The binder covered a largely helical surface of a polymerase beta nucleotidyltransferase domain-containing protein from Collinsella, where exposed hydrophobic side chains lay among charged ones beside a short strand. All structures and effects on binding described here were inferred by computation, not observed.

Target sequence: MLSADELDCIRRVCLDHPYVRELYLFGSRARGTQRASSDYDFYARFDEDLMQTRVNHLKLIDELISALRQRVDLMRGEVWSSRDEGLKSEIERDGALVYDRDAQ

Starting minibinder, 94 residues: SLSYKGLSDEEKKKKFKKELKLQVPEFPEFIIKSAKRRLKEYIEANGGKVSGEEAKKVYKKLEKEIFEHSIKQLFKNYGFSKEQQEYFLKELNQ

The binder's first helix lay along the target helix bearing R54, L58 and D62, while its second reached the strand around target R76. Each design was made from, and compared with, the best so far, called the incumbent. Residues below are the binder's unless labeled as the target's.

## Design 1

V24I, S34V and L74H altered a valine against target R54 and V55, a serine hydrogen-bonded to target D62, and a leucine against target L58. The combination was computed to be roughly neutral, and the incumbent stayed. I24 retained target V55, V34 rested against target D62, and H74 made only glancing contacts. New bonds from N77 to target W80 and Y78 to target E48 may have offset the losses.

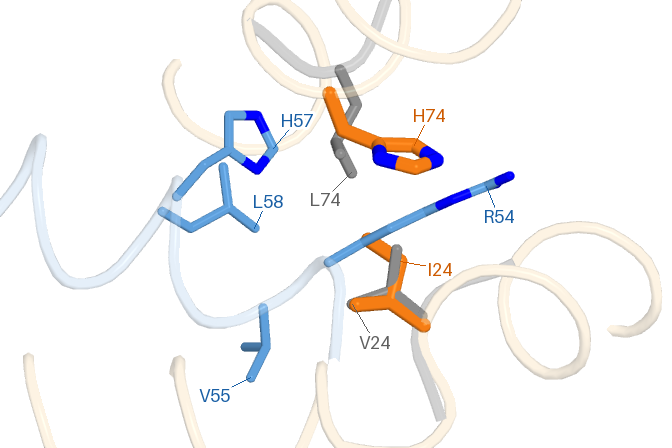
V24I and L74H near target R54, V55, H57 and L58, with old side chains gray, new ones orange and target residues blue. These views use one predicted model apiece and draw its polar contacts as dashes; only those that persist from model to model count as bonds in the text.

## Design 2

F30L shrank a ring spanning target V55, L58, K59 and D62, while H69F replaced a histidine hydrogen-bonded to target R71 and the V72 backbone. This design underperformed in silico. L30 no longer reached target D62, and F69 exchanged its hydrogen bonds for contact with target I61. Either loss could have mattered.

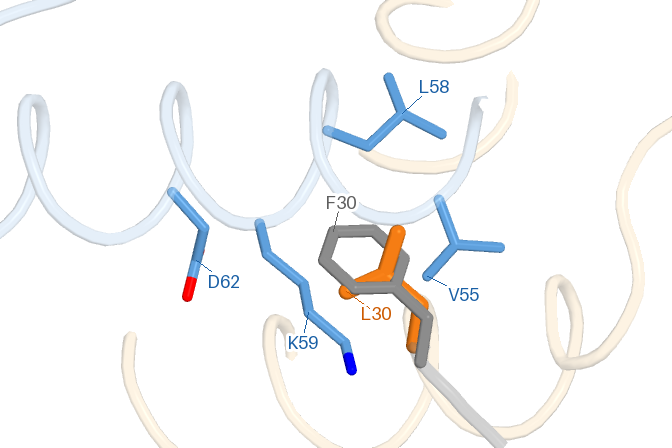
F30L beside target V55, L58, K59 and D62.

## Design 3

F30G removed the same ring, R38H replaced a salt bridge partner of target D62, and N77W enlarged an asparagine bonded to the target backbone at L74 and R76. The result was computed to be strongly unfavorable. No reliable placement emerged, perhaps because both helices had their attachments altered together.

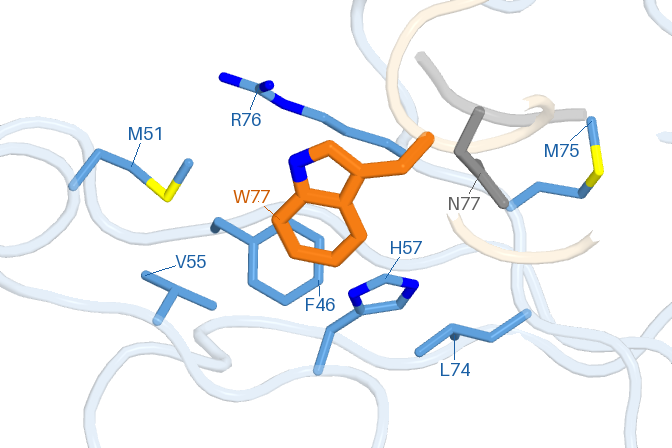
N77W with target H57, L74, M75 and R76.

## Design 4

V24M, E26D and S70R changed residues touching target R54 and V55, T53 and V55, and L58, respectively. The design underperformed badly in silico. Its binding position was uncertain, leaving no contacts to explain the result, though arginine may have been too large for the serine's place.

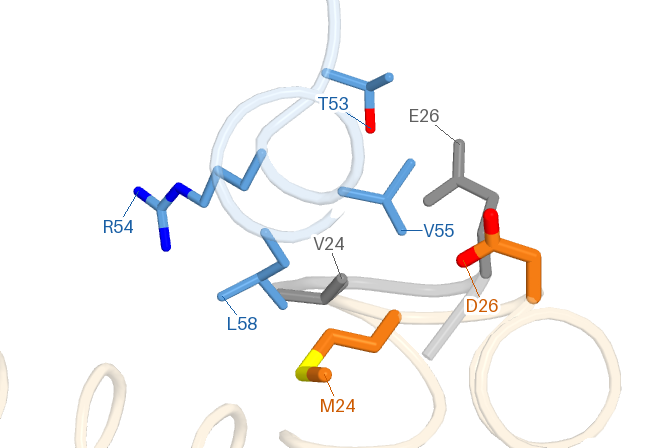
V24M and E26D, overlaid on the earlier pose, near target T53, R54, V55 and L58.

## Design 5

R38D reversed the charge facing target D62, L74N replaced the leucine against target L58, and Y78I removed a ring hydrogen-bonded to target H57 and R76. Together they were computed to be highly unfavorable. The complex could not be modelled with confidence; repulsion between aspartates and loss of the ring were plausible causes.

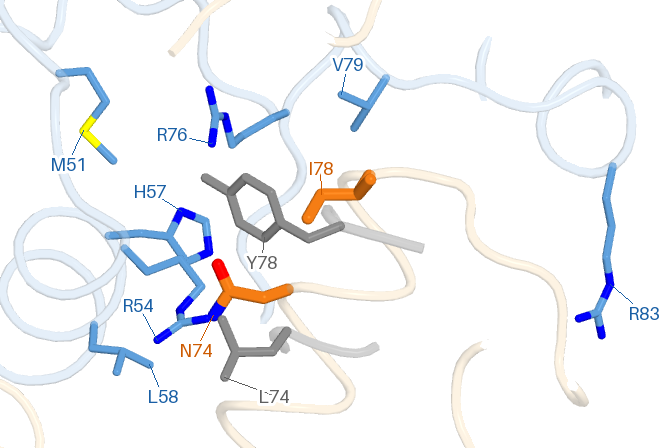
Y78I and L74N near target R54, H57, L58 and R76.

## Design 6

S70N lengthened the serine against target L58, and I71K put a charge at a position without lasting target contact. The pair outperformed the starting design in silico and was carried forward. N70 still touched target L58, and K71 stayed clear. Elsewhere, S1 and L2 gained hydrogen bonds to target D49 and E48, while V24 lost its contacts. The mutated residues' own contacts did not explain the gain.

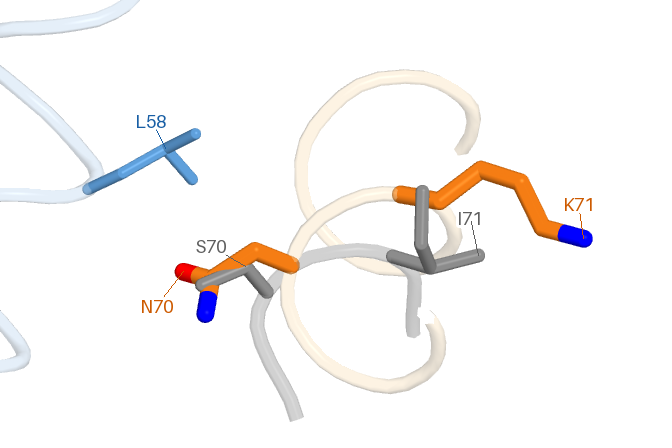
S70N and I71K with target L58.

## Design 7

Q23D made an acid of the glutamine hydrogen-bonded to target R54, N70S restored the serine beside target L58, and G79E changed a loop glycine with no stable contact. These mutations were computed to be favorable, and the design became the incumbent. D23 formed a salt bridge with target R54 and a hydrogen bond to its backbone. E79 met target V79, and F80 settled against target R54. Charge pairing offered a likely reason, although Q23D was never tested alone.

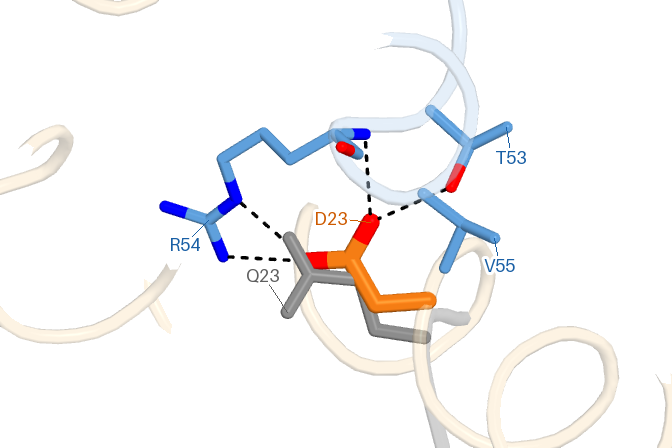
Q23D beside target T53, R54 and V55.

## Design 8

F16D replaced a residue grazing target R54, F30Y added a hydroxyl to the ring over target L58, and R38E reversed the charge paired with target D62. In silico, the design underperformed by a wide margin. Y30 bonded to the target L58 backbone but lost target V55 and K59, while D16 and E38 made no persistent contact. The new hydrogen bond apparently could not repay the lost packing and salt bridge.

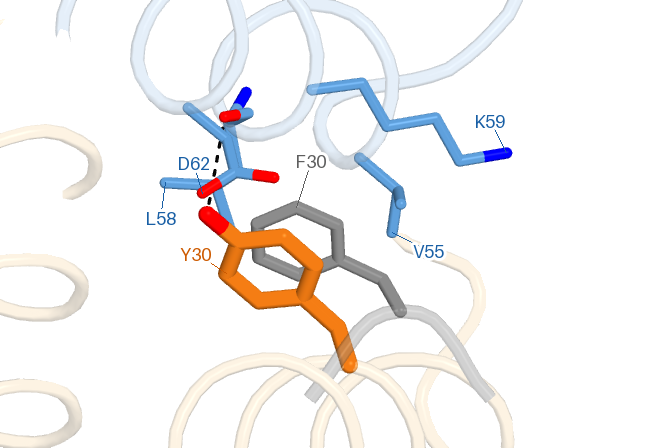
F30Y beside target V55, L58, K59 and D62.

## Design 9

L22Y, S70E and F80Y changed residues brushing target Q52 and T53, touching target L58, and resting on target R54, respectively. The outcome was computed to be unfavorable. Y22 remained peripheral, Y80 lost its contact, and E70 brought a negative charge close to target D62, where repulsion probably contributed.

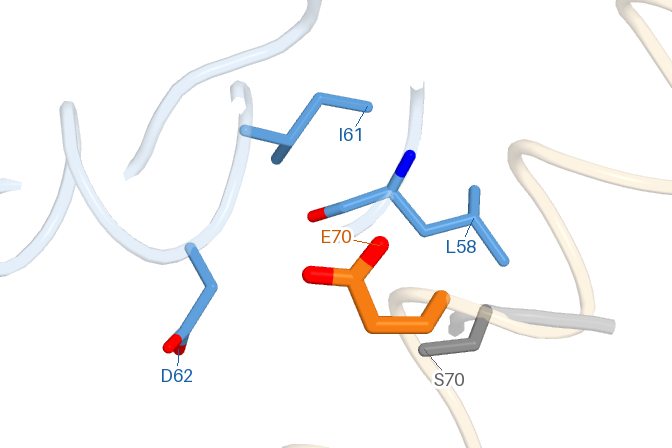
S70E near target L58, I61 and D62.

## Design 10

L20F enlarged a leucine at the edge of target R54, and F27N removed a ring lying against target L58. The design heavily underperformed the incumbent in silico. The binder shifted: F20 met target R54, but N27 held no contact, and E19 lost its salt bridge to that arginine. A small polar amide was probably a poor cover for the exposed leucine.

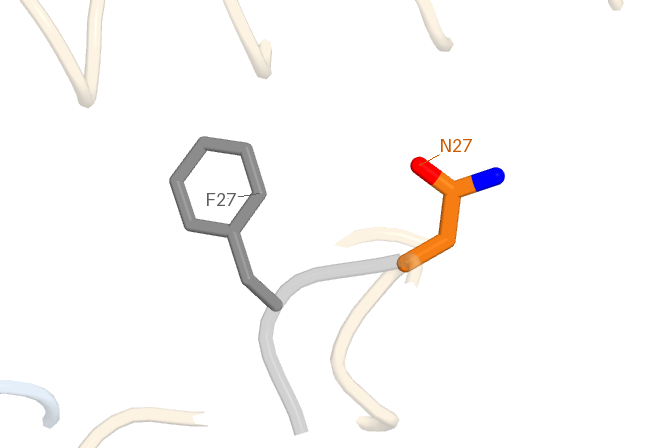
F27N, with the old binder overlaid on the new pose and no target residue near enough to draw.

## Design 11

R38Y replaced the arginine at target D62 and I65, L74W enlarged a leucine now against target R54, and Y78Q removed the ring touching target R54, H57 and R76. Their joint effect was computed to be very unfavorable. Y38 kept only a hydrogen bond to target D62, and Q78 touched only target R54. W74 added target L58, seemingly too little to compensate.

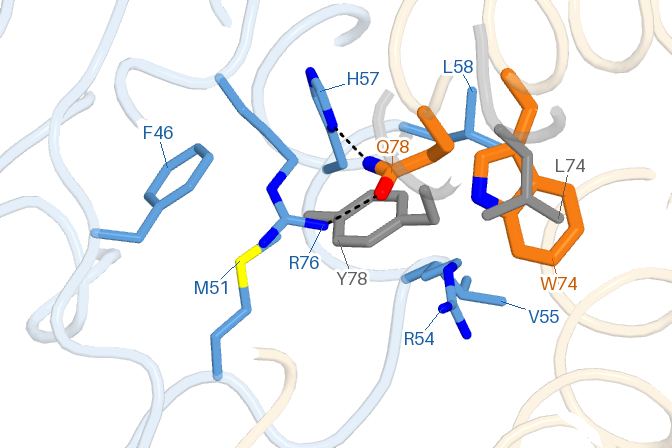
Y78Q and L74W near target R54, H57, L58 and R76.

## Design 12

E26L removed a salt bridge to target K59, H69K changed a residue skimming target I61, V72 and D73, and Y78D replaced the tyrosine at target R54, H57 and R76. The design underperformed in silico. L26 retained target T53 and V55, and K69 stayed marginal. D78 formed salt bridges with both target arginines but lost H57, suggesting that charge only partly substituted for the ring.

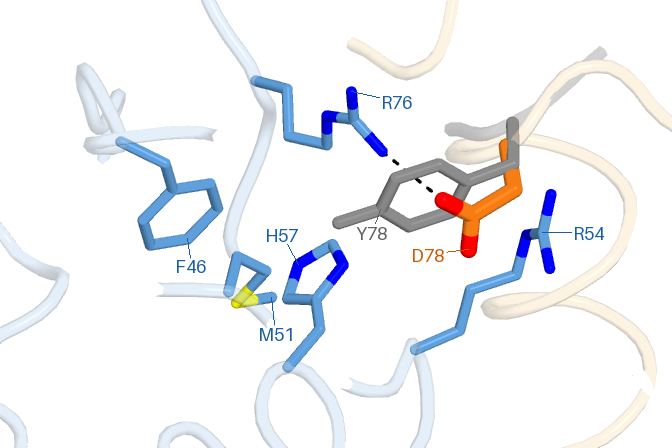
Y78D among target R54, H57 and R76.

## Design 13

E26D shortened the acid paired with target K59, F30W enlarged the ring over target L58, and R37E reversed another charge paired with target D62. The set was computed to be unfavorable. W30 kept the phenylalanine's partners, but D26 only grazed target V55 and E37 disengaged. Lost salt bridges, including that from E19 to target R54, seemed the likelier cause.

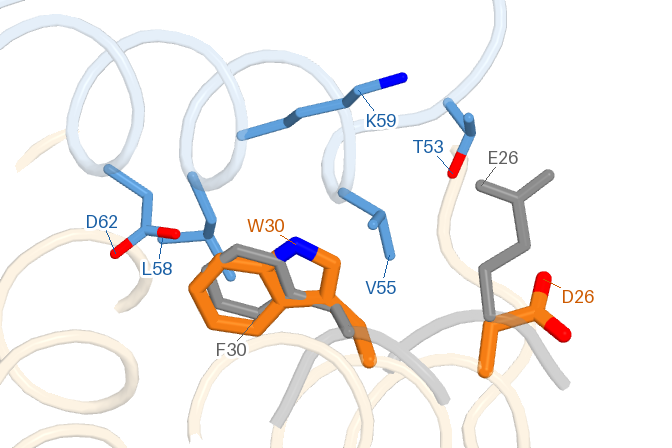
F30W and E26D near target T53, V55, L58, K59 and D62.

## Design 14

L2F changed a leucine touching target E48 and R54, R37F removed a salt bridge to target D62, and L74Q replaced the leucine beside target R54. This design underperformed severely in silico. No dependable arrangement was found, so the cause remained unresolved.

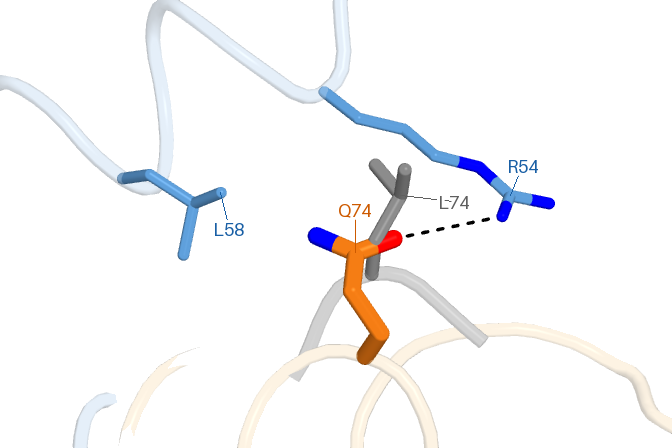
L74Q near target R54 and L58.

## Design 15

S34A removed the hydroxyl bonded to target D62, L74D charged the position against target R54, and K76Y replaced a lysine brushing target V79. Computation rated the combination strongly unfavorable. All three new residues made only faint contacts, and Y78 lost its hydrogen bond to target H57 and its contact with target R76. Since design 1 tolerated losing the serine, disturbance around Y78 looked the better explanation.

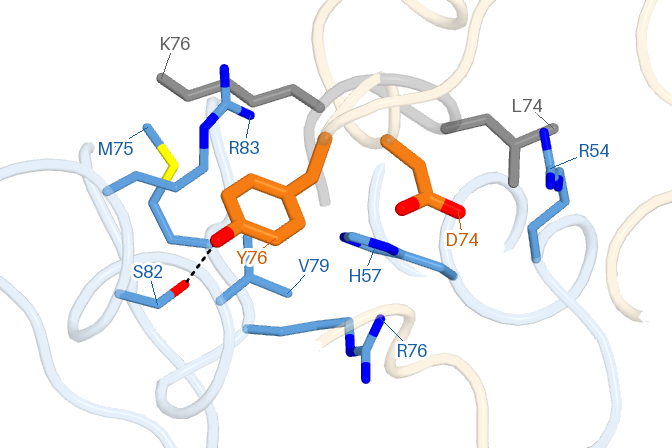
K76Y and L74D near target R54, H57, R76 and V79.

## Design 16

S34H replaced the serine at target D62, N77W the asparagine bonded to target R76, and Y78S the tyrosine bonded to target H57. The design greatly underperformed in silico. Its placement was unreliable; altering neighboring residues that both gripped target H57 and R76 may have unseated the second helix.

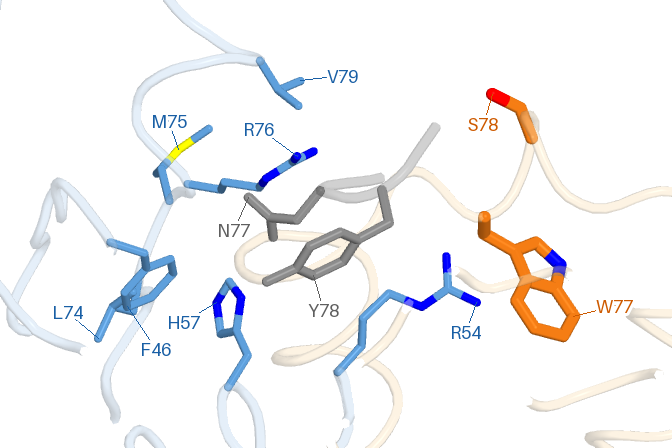
N77W and Y78S, overlaid on the earlier pose, near target R54, H57, M75 and R76.

## What the predictions favored

Design 7 was the best overall. It carried Q23D, I71K and G79E, far outperformed the start in silico, and had a confidently predicted interface.

Final sequence: SLSYKGLSDEEKKKKFKKELKLDVPEFPEFIIKSAKRRLKEYIEANGGKVSGEEAKKVYKKLEKEIFEHSKKQLFKNYEFSKEQQEYFLKELNQ

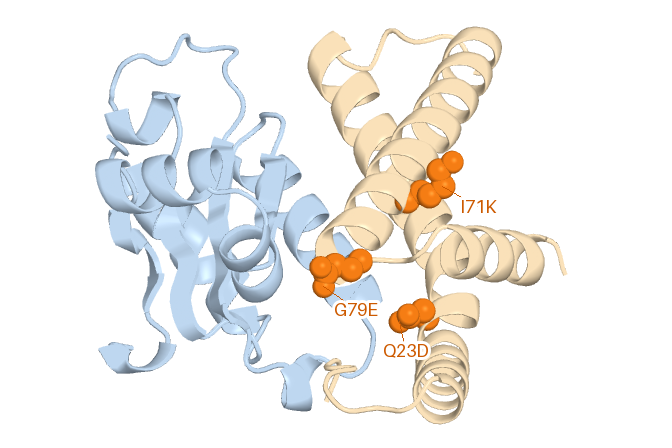
The whole final complex, with the target pale blue, the binder pale orange and side chains differing from the start as orange spheres.

Because mutations came in groups, every single-position preference remained an inference. The predictions favored a hydrophobic center with complementary charges around it. F27 and F30 covered target L58, with a small, uncharged residue at 70 alongside. Acids at 19 and 23 paired with target R54, and E26 with target K59, while R37 and R38 paired with target D62. On the second helix, N77 hydrogen-bonded to the target strand, and the Y78 ring lay against target R54, H57 and R76. Leucine suited position 74, where histidine was the only replacement found in a design that held level.

The predictions argued against acids at 37, 38 or 70 near target D62, against stripping the rings from 27, 30 or 78, and against tryptophan at 77. Above all, they favored a binder that met target R54 with negative charge and target D62 with positive charge, keeping the hydrophobic surface between them covered.